Substitutions in a minibinder for a SUKH-4 immunity protein

The target is a SUKH-4 immunity protein from Actinomadura; the sequence shown may be one domain of it.

Target sequence: MRERLTRRQLIDVFGEDNVVRGTPAGITHPFTRRFLAEVGVPVTGRAEFVQFAEGFPDELTPLTEPVPPALADAWYIGDAFGAVFVTIALDGETGTVHAVPEGHEEPYLMNTDIESLVFFLTTLERRHEQFSAELVEDGEAFAEAARTIEREWRAHDPAPFAVPEGEVMRVWPNLLDDIECGTIG

Starting binder, 88 residues: MTIREKMRDVIGSSDDEDFIGSAYLFLINYWYYDDRKKRKAALRKARAAFLKGKLKEGALAFVEQLSDDFLEKHYDIVKKMREAYAAR

Structure prediction before any mutation:
């Protein structure tokens, strides 16, 4: 069974002033409500691959029209930057986190839930110095960082990686390729 | 302006290396989305350009390799990225 990220763990990585909690009315999924209320999400990080929407998690923002039918119950909660540029949507009923690519691809599952997303961000923050393009000069070190992060992520939430070979480029697998090549950081 | 000139301009007129790097990586990843080996080779070339202080030059040279159809499909996304970085 995967161990769930705790508030203590999140605060230890990001600092208490950089973790926010809330209980927005539009989220009915019980685990998601409890996680947002008791653990929270980071406001900022050194990597800054994900930027949560202003006001989240106290406020929910509608997705920009046209809204894909599969995301009828979902809310805009932020953006992912870097190698890919996607809108991040949180389904208020199922608690699933989806990536919404701009004008190119269908929406896809990004993370099983908000806890998984925050866990992935926590990994990046803790290990930033292992893949910082300005701090690491050894190509083998980049490859090792990518492998280590992938193992940690897959052990926690394998769903982002359950994509058939040759399929659509996805946020987390692509970020791992960028880390491996020393282009992030 | 042609789409190629627009893409050159949105990248070339920026002094924000974070934006330029993100746009460069985005274009590499989407151009080679089904060729992982070529994608990684291009990513390593982008890192080499970064270390030499030639990130913008590398990004603009990569744009010249891209088809007009690809540029048409992805220009609006790159422009939105620029706006997002400018709003930080």
């Amino acid at each position: 069974m995967r161990e769930r990220l705790t508030r203590r763990q999140l605060i230890d990585v990001f600092g208490e002033d950089n973790v926010v909690r809330g209980t927005p009315a539009g989220i009915t999924h019980p685990f998601t409500r409890r996680f947002l209320a008791e653990v929270g999400v980071p406001v900022t990080g050194r990597a800054e691959f994900v930027q949560f929407a202003e006001g989240f998690p106290d406020e929910l923002t509608p997705l920009t029209e046209p809204v894909p039918p599969a995301l009828a119950d979902a809310w805009y909660i932020g953006d992912a930057f870097g190698a890919v540029f996607v809108t991040i949507a949180l389904d208020g009923e199922t608690g699933t986190v989806h990536a919404v690519p701009e004008g190119h691809e269908e929406p896809y599952l990004m993370n099983t839930d908000i806890e998984s997303l925050v866990f992935f961000l926590t990994t990046l923050e803790r290990r930033h110095e292992q893949f910082s393009a300005e701090l690491v000069e050894d190509g083998e070190a980049f490859a090792e960082a990518a492998r280590t992060i992938e193992r940690e992520w897959r052990a926690h939430d394998p769903a982002p990686f359950a994509v058939p070979e040759g399929e659509v480029m996805r946020v987390w697998p692509n970020l791992l390729d960028d880390i491996e090549c020393g282009t992030i950081g | 302006m042609t789409i190629r000139e627009k893409m050159r301009d949105v990248i070339g007129s920026s002094d924000d290396e974070d934006f330029i790097g993100s746009a460069y990586l985005f274009l590499i990843n989407y151009w080679y989305y089904d060729d992982r080996k070529k994608r990684k080779a291009a990513l390593r070339k982008a890192r080499a350009a970064f270390l030499k202080g030639k990130l913008k030059e590398g990004a603009l040279a990569f744009v010249e390799q891209l088809s007009d159809d690809f540029l048409e499909k992805h220009y609006d996304i790159v422009k939105k990225m620029r706006e997002a970085y400018a709003a930080r």

The structures and the outcomes below all come from a computer model's view of the interface; none of them has been measured.

Step 1. The substitution is Phe50Arg, on helix 3 of the binder, and the predicted verdict is an improved binder. Phe50 sits at the margin of the interface, where it only grazes the target's Ala133. Arg50 is scarcely more engaged, touching Ala133 and Thr183 lightly. Contacts this slight do not account for the gain. One possible reason is that a charged side chain tolerates an exposed position better than a large aromatic one does. The Phe50Arg design becomes the baseline.

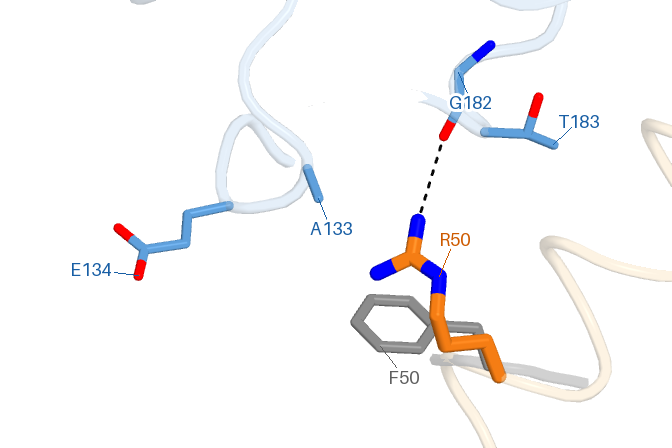
Phe50Arg, with the old side chain in gray, the new one in orange and the target's Ala133, Glu134, Gly182 and Thr183 in blue. In every panel, a dashed line is a polar contact in that particular model; the text follows the consensus of the predictions, so the two can differ.

Step 2. The Asn29Arg variant, altered on helix 2 of the binder, shows reduced predicted binding to the target. In the baseline, Asn29 lies against the target's Ala83 and Met169 and hydrogen-bonds to Asn174. Arg29 keeps the contact with Met169, rests against Asn174 and forms a salt bridge with Asp178, but it loses Ala83. Elsewhere, the binder's Tyr30 gains a hydrogen bond and packing with Glu105, while Ile77 loses its contact with Phe85. The new charge pair apparently does not repay what the smaller asparagine provided. The baseline stays as it was.

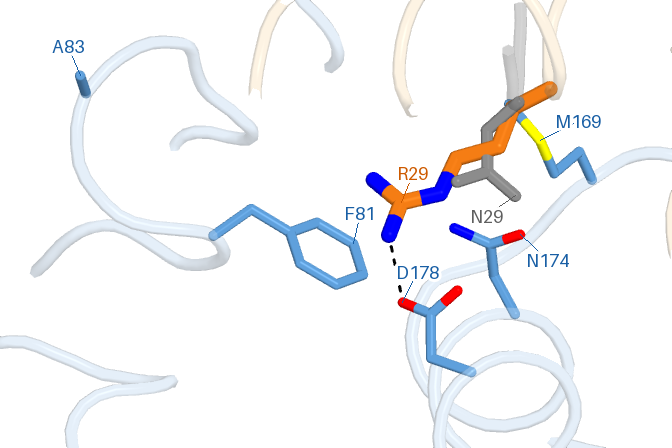
Asn29Arg beside the target's Phe81, Ala83, Met169, Asn174 and Asp178.

Step 3. Arg88His, at the last residue of the binder, is scored as a predicted loss. Arg88 lies in the tail after helix 5, where its side chain forms a salt bridge with the target's Glu48 and a hydrogen bond to that residue's backbone. His88 makes no lasting contact with the target. Histidine is shorter than arginine and carries a full positive charge less readily, which probably makes it a weak partner for a glutamate. The baseline is retained.

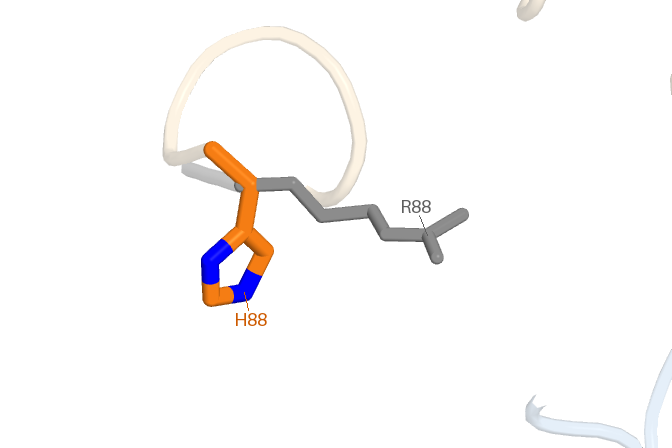
Arg88His, with the old binder laid onto the new pose and no target residue close enough to be drawn.

Step 4. The substitution is Lys80Glu, on helix 5 of the binder, and the predicted verdict is a severely impaired binder. Lys80 packs against the target's Phe85 and forms a salt bridge with Glu102. For the glutamate variant the model settles on no reliable arrangement, so its new contacts cannot be read. The charge reversal offers a likely reason: a negative side chain would replace the partner of Glu102 with a group that repels it. The baseline does not change.

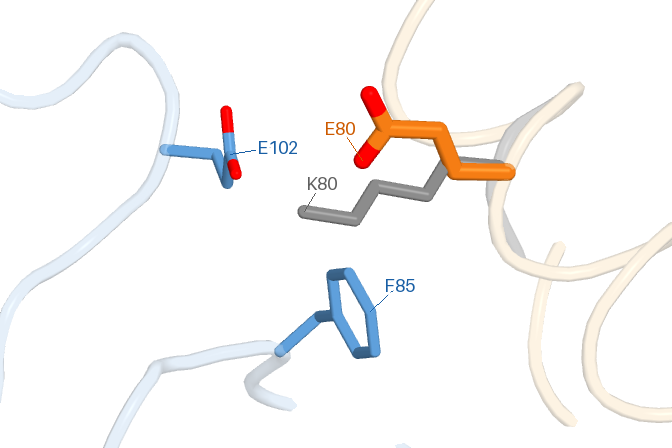
Lys80Glu laid onto the earlier design's pose, with the target's Phe85 and Glu102.

Step 5. The Tyr85Arg variant, also altered on helix 5, shows reduced predicted binding to the target. Tyr85 makes light contact with the target's Phe81 and Gly82. Arg85 leaves both and lightly touches Glu48 instead. Two neighbors on the same binder helix lose ground as well: Met81 no longer packs against Phe85, nor Ala84 against Phe81. Arginine lacks the aromatic ring that suits a phenylalanine-rich surface, and a slight approach to an acidic residue seems not to make up for it. The baseline is kept.

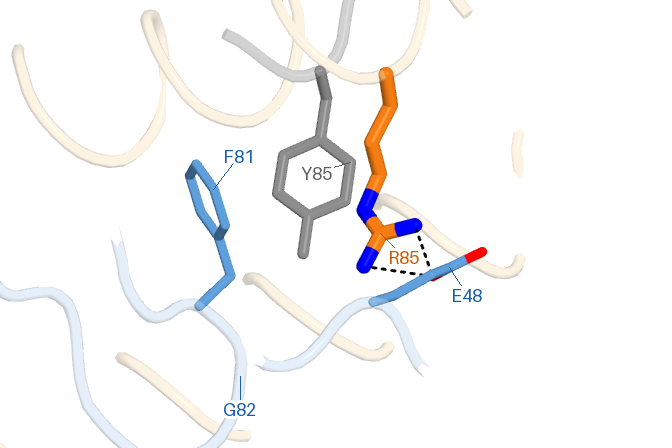
Tyr85Arg near the target's Glu48, Phe81 and Gly82.

Step 6. Lys80Asn is scored as a predicted loss, a plain one where the glutamate of step 4 brought a large one. Asn80 has no steady contact with the target, so both the packing on Phe85 and the salt bridge with Glu102 disappear. Other binder residues shift too: Ile77 loses Glu102, Ala84 loses Phe81 and Arg88 loses its salt bridge with Glu48, while Tyr30 gains a hydrogen bond to the backbone of Phe85. Asparagine is short and neutral, so it probably can neither reach nor pair with Glu102. The baseline stands.

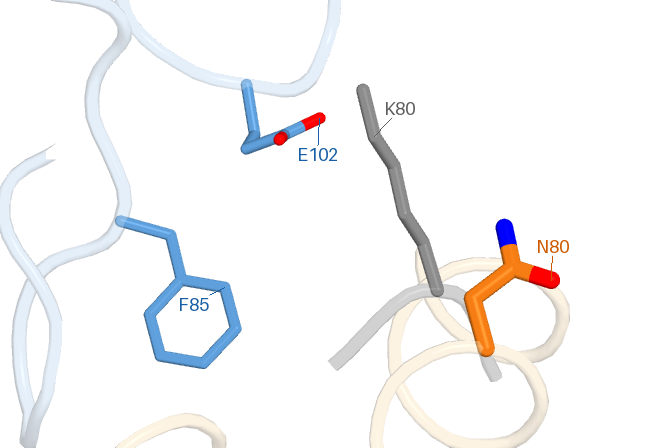
Lys80Asn beside the target's Phe85 and Glu102.

Step 7. The substitution is Arg36His, on helix 3 of the binder, and the predicted verdict is an equivalent binder. Arg36 packs against the target's Asp177 and forms a salt bridge with it; His36 has no steady contact. Tyr30 gains a hydrogen bond and packing with Glu105, and Ile77 loses Phe85. The lost salt bridge may matter little because Asp177 has other positive partners: in the starting design, the binder's Arg39 and Lys40 pair with it too. With no gain to carry forward, the baseline keeps Arg36.

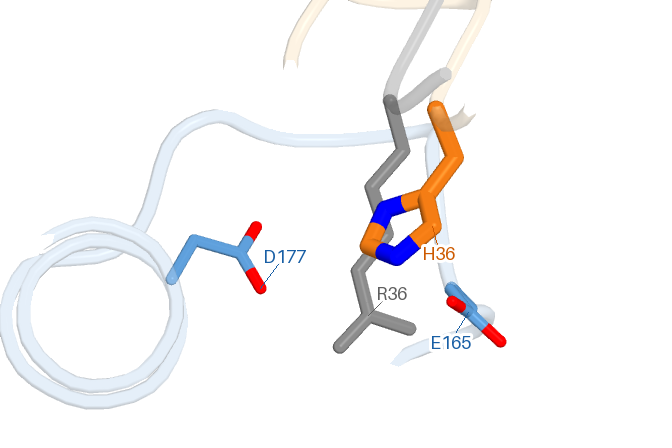
Arg36His near the target's Glu165 and Asp177.

Step 8. The Tyr33Lys variant, altered in the loop between helices 2 and 3, shows improved predicted binding to the target. Tyr33 merely brushes the target's Glu167. Lys33 settles against Val168 and Met169, although Ile77 loses its contact with Phe85. The long hydrocarbon part of lysine can cover nonpolar side chains while its charged end stays in water, which may explain the gain. The baseline now carries Phe50Arg and Tyr33Lys.

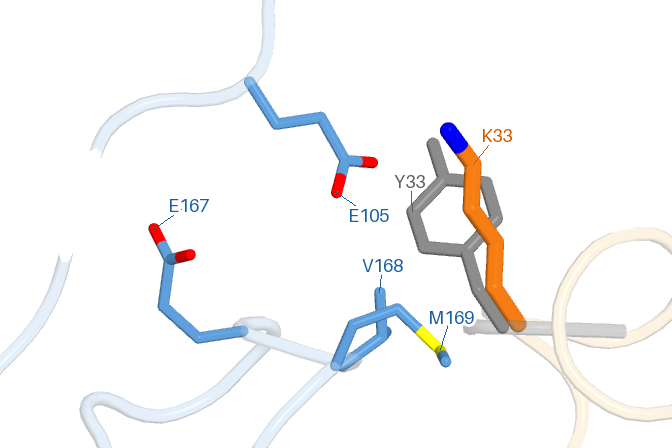
Tyr33Lys near the target's Glu105, Glu167, Val168 and Met169.

Step 9. Asn29Arg, tried again on the new baseline, is scored as a predicted loss. Arg29 now packs against the target's Ala83 and Asn174, hydrogen-bonds to both the side chain and the backbone of Asn174, and forms a salt bridge with Asp178. It gives up Met169, however, and the binder's Tyr30 and Lys33 lose that residue too, while Arg39 gains it. In step 2 the arginine kept Met169 and lost Ala83. Both times one of asparagine's two nonpolar contacts goes, and the added polar contacts seem not to compensate. The baseline is unchanged.

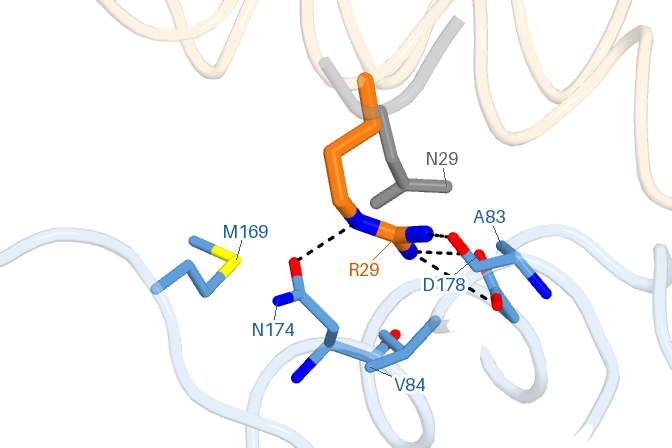
Asn29Arg on the later baseline, with the target's Ala83, Val84, Met169, Asn174 and Asp178.

Step 10. The substitution is Leu43Lys, on helix 3 of the binder, and the predicted verdict is an improved binder. Leu43 packs against the target's Asp178 and Cys181, so a nonpolar side chain is set beside an acid. Lys43 keeps the contact with Cys181, forms a salt bridge with Asp178 and hydrogen-bonds to Asn174. Asn29 also gains a hydrogen bond to the backbone of Ala83, whereas Lys33 loses Met169 and Arg39 loses its salt bridge with Asp177. Matching a positive charge to Asp178 is the likely source of the gain. The baseline now carries Phe50Arg, Tyr33Lys and Leu43Lys.

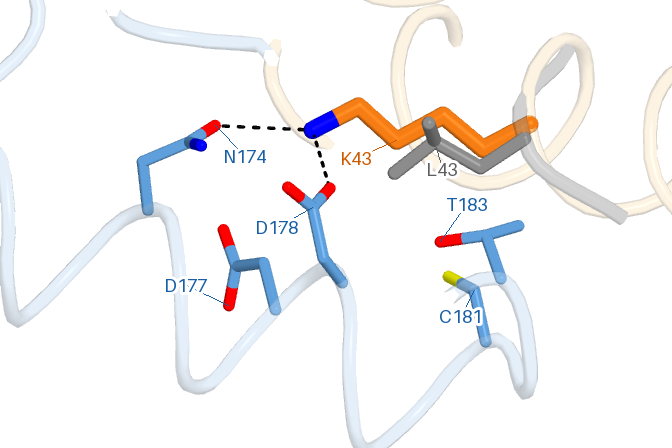
Leu43Lys beside the target's Asn174, Asp177, Asp178, Cys181 and Thr183.

Step 11. The Ala84Gln variant, altered on helix 5, shows greatly reduced predicted binding to the target. Ala84 packs against two of the target's aromatic residues, Phe81 and Phe85. Gln84 keeps only Phe85. Lys80 gains a contact with Phe85, and Tyr30 loses its hydrogen bond to Glu105. Glutamine is both larger and more polar than alanine, a poor match for a close nonpolar contact, and this probably underlies the loss. The baseline keeps Ala84.

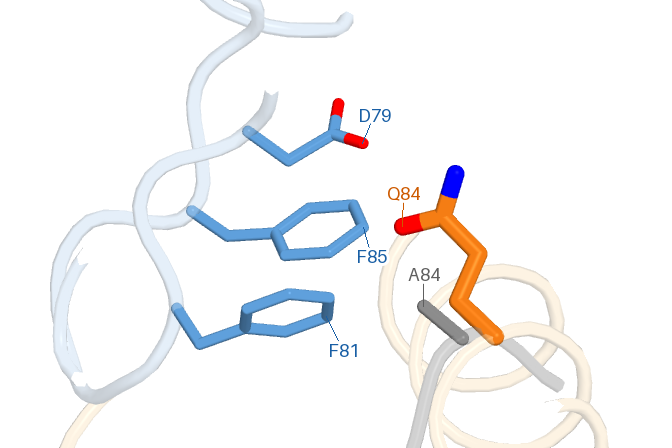
Ala84Gln near the target's Asp79, Phe81 and Phe85.

Step 12. Phe26Glu, on helix 2 of the binder, is scored as a large predicted loss. Phe26 packs against the target's Ala83. Glu26 drops that contact and hydrogen-bonds to the backbone of Phe85 instead. Farther off, Lys40 loses both its packing and its salt bridge with Asp177. The probable reason is that a charged side chain is a poor substitute for a nonpolar one against alanine, and a single hydrogen bond does not redress this. The baseline remains in place.

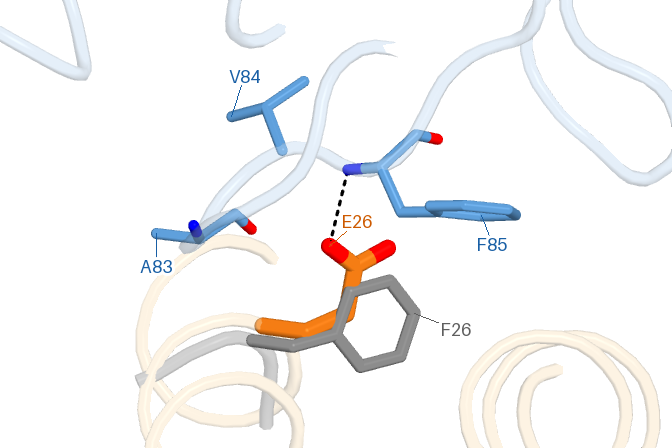
Phe26Glu beside the target's Ala83, Val84 and Phe85.

Step 13. The substitution is Phe26Leu, at the same position, and the predicted verdict is an equivalent binder. Leu26 packs against the target's Ala83 just as Phe26 does, and no other contact is seen to change. Set beside the glutamate of step 12, this suggests that the position needs a nonpolar side chain but not an aromatic ring. As the two are level, the baseline keeps Phe26.

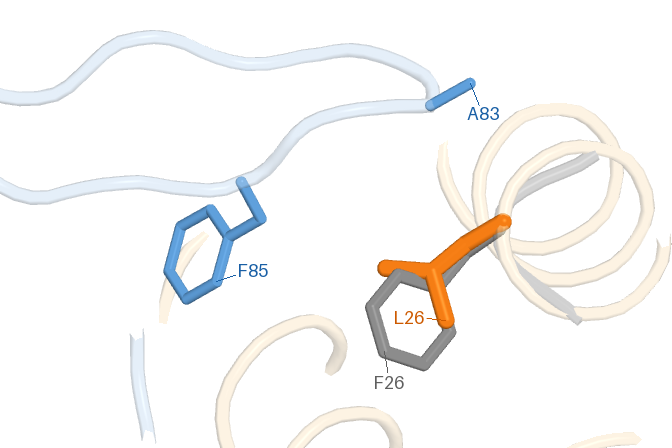
Phe26Leu near the target's Ala83 and Phe85.

Step 14. The Lys43Gln variant, altered on helix 3, shows greatly reduced predicted binding to the target. Gln43 still packs against the target's Cys181 and hydrogen-bonds to Asp177, but the salt bridge with Asp178 and the hydrogen bond to Asn174 are gone. Other binder residues lose contacts too: Leu25 with Ala83, Asn29 with the backbone of Ala83, and Arg36 its salt bridge with Asp177. Glutamine is polar but uncharged, so the likely lesson is that the positive charge itself matters here. The baseline retains Lys43.

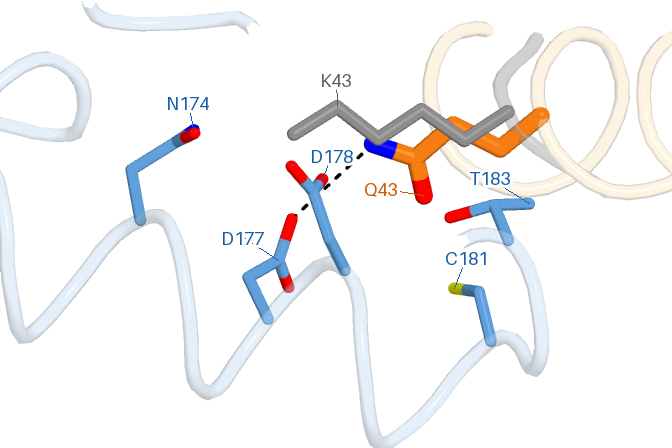
Lys43Gln beside the target's Asn174, Asp177, Asp178, Cys181 and Thr183.

Step 15. Ser22Ile, on helix 2 of the binder, is scored as a large predicted loss. Ser22 packs against the target's Gly82. Ile22 has only faint contact with Phe81 and Gly82, and both Leu25 and Phe26 lose their packing on Ala83. The binder's Asp18 also moves away from Glu48, which should if anything help, since the two share a charge. Isoleucine is much bulkier than serine, and it may hold the helix off a spot where a small residue fits closely. The baseline stays with Ser22.

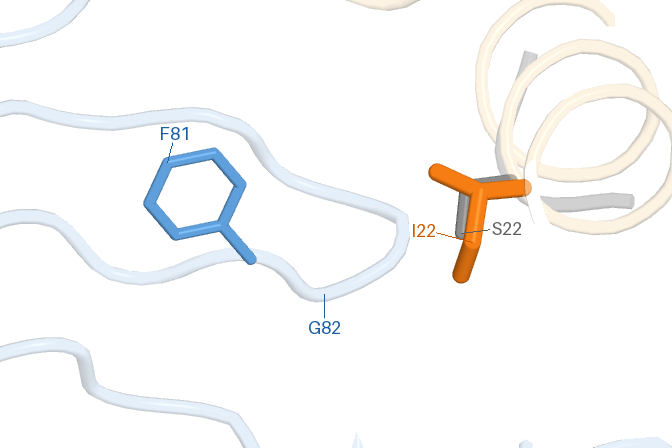
Ser22Ile near the target's Phe81 and Gly82.

Step 16. The substitution is Tyr85Arg, tested again on the current baseline, and the predicted verdict is an impaired binder. Here Tyr85 packs against the target's Phe81 and hydrogen-bonds to the backbone of Gly82. Arg85 keeps the contact with Phe81 but loses the hydrogen bond, while Arg88 gains one to Gln51. As in step 5, arginine replaces an aromatic ring next to a phenylalanine, which is probably the poorer match. The baseline is untouched.

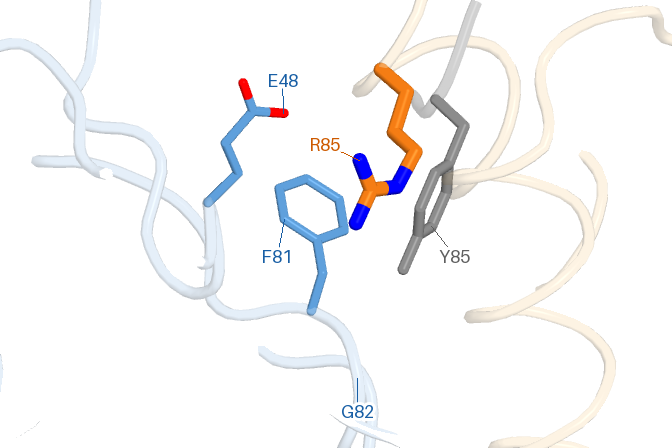
Tyr85Arg on the later baseline, with the target's Glu48, Phe81 and Gly82.

Step 17. The Arg47Ala variant, altered on helix 3, shows unchanged predicted binding to the target. Arg47 packs against the target's Phe142 and Gly182 and hydrogen-bonds to the backbone of Gly182. Ala47 retains none of this and packs against Thr183. Asn29 loses its hydrogen bond to the backbone of Ala83, and Arg88 its salt bridge with Glu48. So many lost contacts would suggest a weaker binder, and the contacts do not explain why none is predicted. The baseline keeps Arg47.

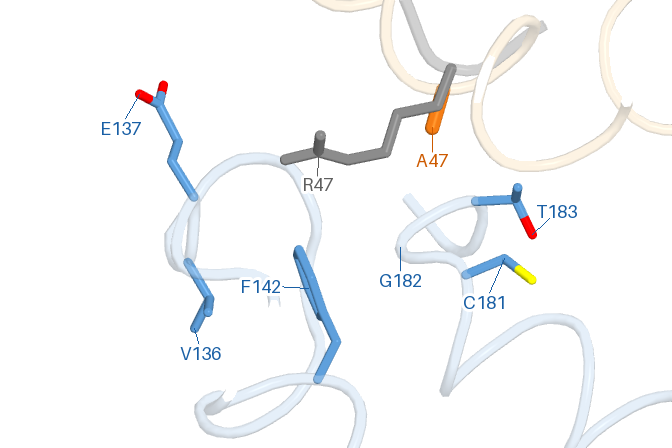
Arg47Ala near the target's Val136, Glu137, Phe142, Cys181, Gly182 and Thr183.

Step 18. Leu25Ile, on helix 2 of the binder, is scored as a large predicted loss. Leu25 packs against the target's Ala83 and Thr183; Ile25 keeps only Thr183. Ser22 loses Gly82, Phe26 loses Ala83 and Lys40 loses its salt bridge with Asp177, against one gain, a salt bridge between Lys33 and Glu105. The two side chains are equal in size and polarity, so the difference presumably lies in their shape. The baseline keeps Leu25.

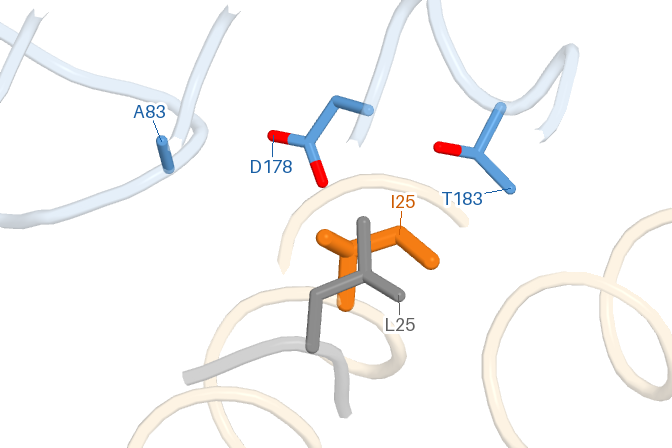
Leu25Ile beside the target's Ala83, Asp178 and Thr183.

The best design overall is therefore the starting binder with Phe50Arg + Tyr33Lys + Leu43Lys, and it is predicted to be a far better binder than the start.

Final binder: MTIREKMRDVIGSSDDEDFIGSAYLFLINYWYKDDRKKRKAAKRKARAARLKGKLKEGALAFVEQLSDDFLEKHYDIVKKMREAYAAR

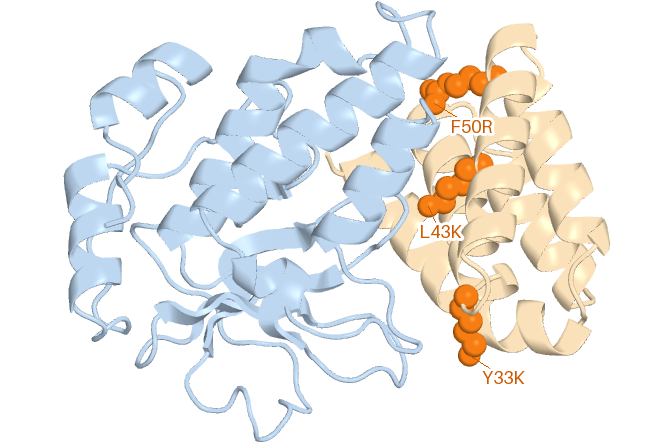
The whole final complex, with the target in pale blue, the binder in pale orange and the side chains that differ from the start as orange spheres.

What the predictions favor is a binder that meets two kinds of surface on this target. The first is nonpolar and closely fitted, around the target's Phe81, Gly82, Ala83 and Phe85. Here helix 2 does best with a small residue at 22, leucine at 25 and a nonpolar residue at 26, where phenylalanine and leucine serve equally. Helix 5 does best with alanine at 84 and tyrosine at 85. Bulk at 22, a larger polar side chain at 84 and a negative charge at 26 are each predicted to be costly, as is the change of shape from leucine to isoleucine at 25.

The second surface is acidic and calls for positive side chains. Lysine at 43, facing the target's Asp178, is favored over both leucine and glutamine. Lysine at 80, facing Glu102, is favored over asparagine and still more over glutamate. Arginine at 88, near Glu48, is favored over histidine, although that salt bridge also vanished in step 17 without a predicted cost. Lys40 and Arg44 pair with acidic residues as well, but neither was varied, so their importance is inferred from contacts alone.

Positive charge is not a universal remedy. Arginine at 29 is predicted to be worse than asparagine on two baselines, despite its salt bridge with Asp178, and arginine at 85 is worse than tyrosine on two baselines. Nor does every contact carry weight: histidine at 36 and alanine at 47 are both predicted to cost nothing. At the margins, lysine at 33 and arginine at 50 are favored over the aromatic residues they replace, though the reason at 50 remains uncertain.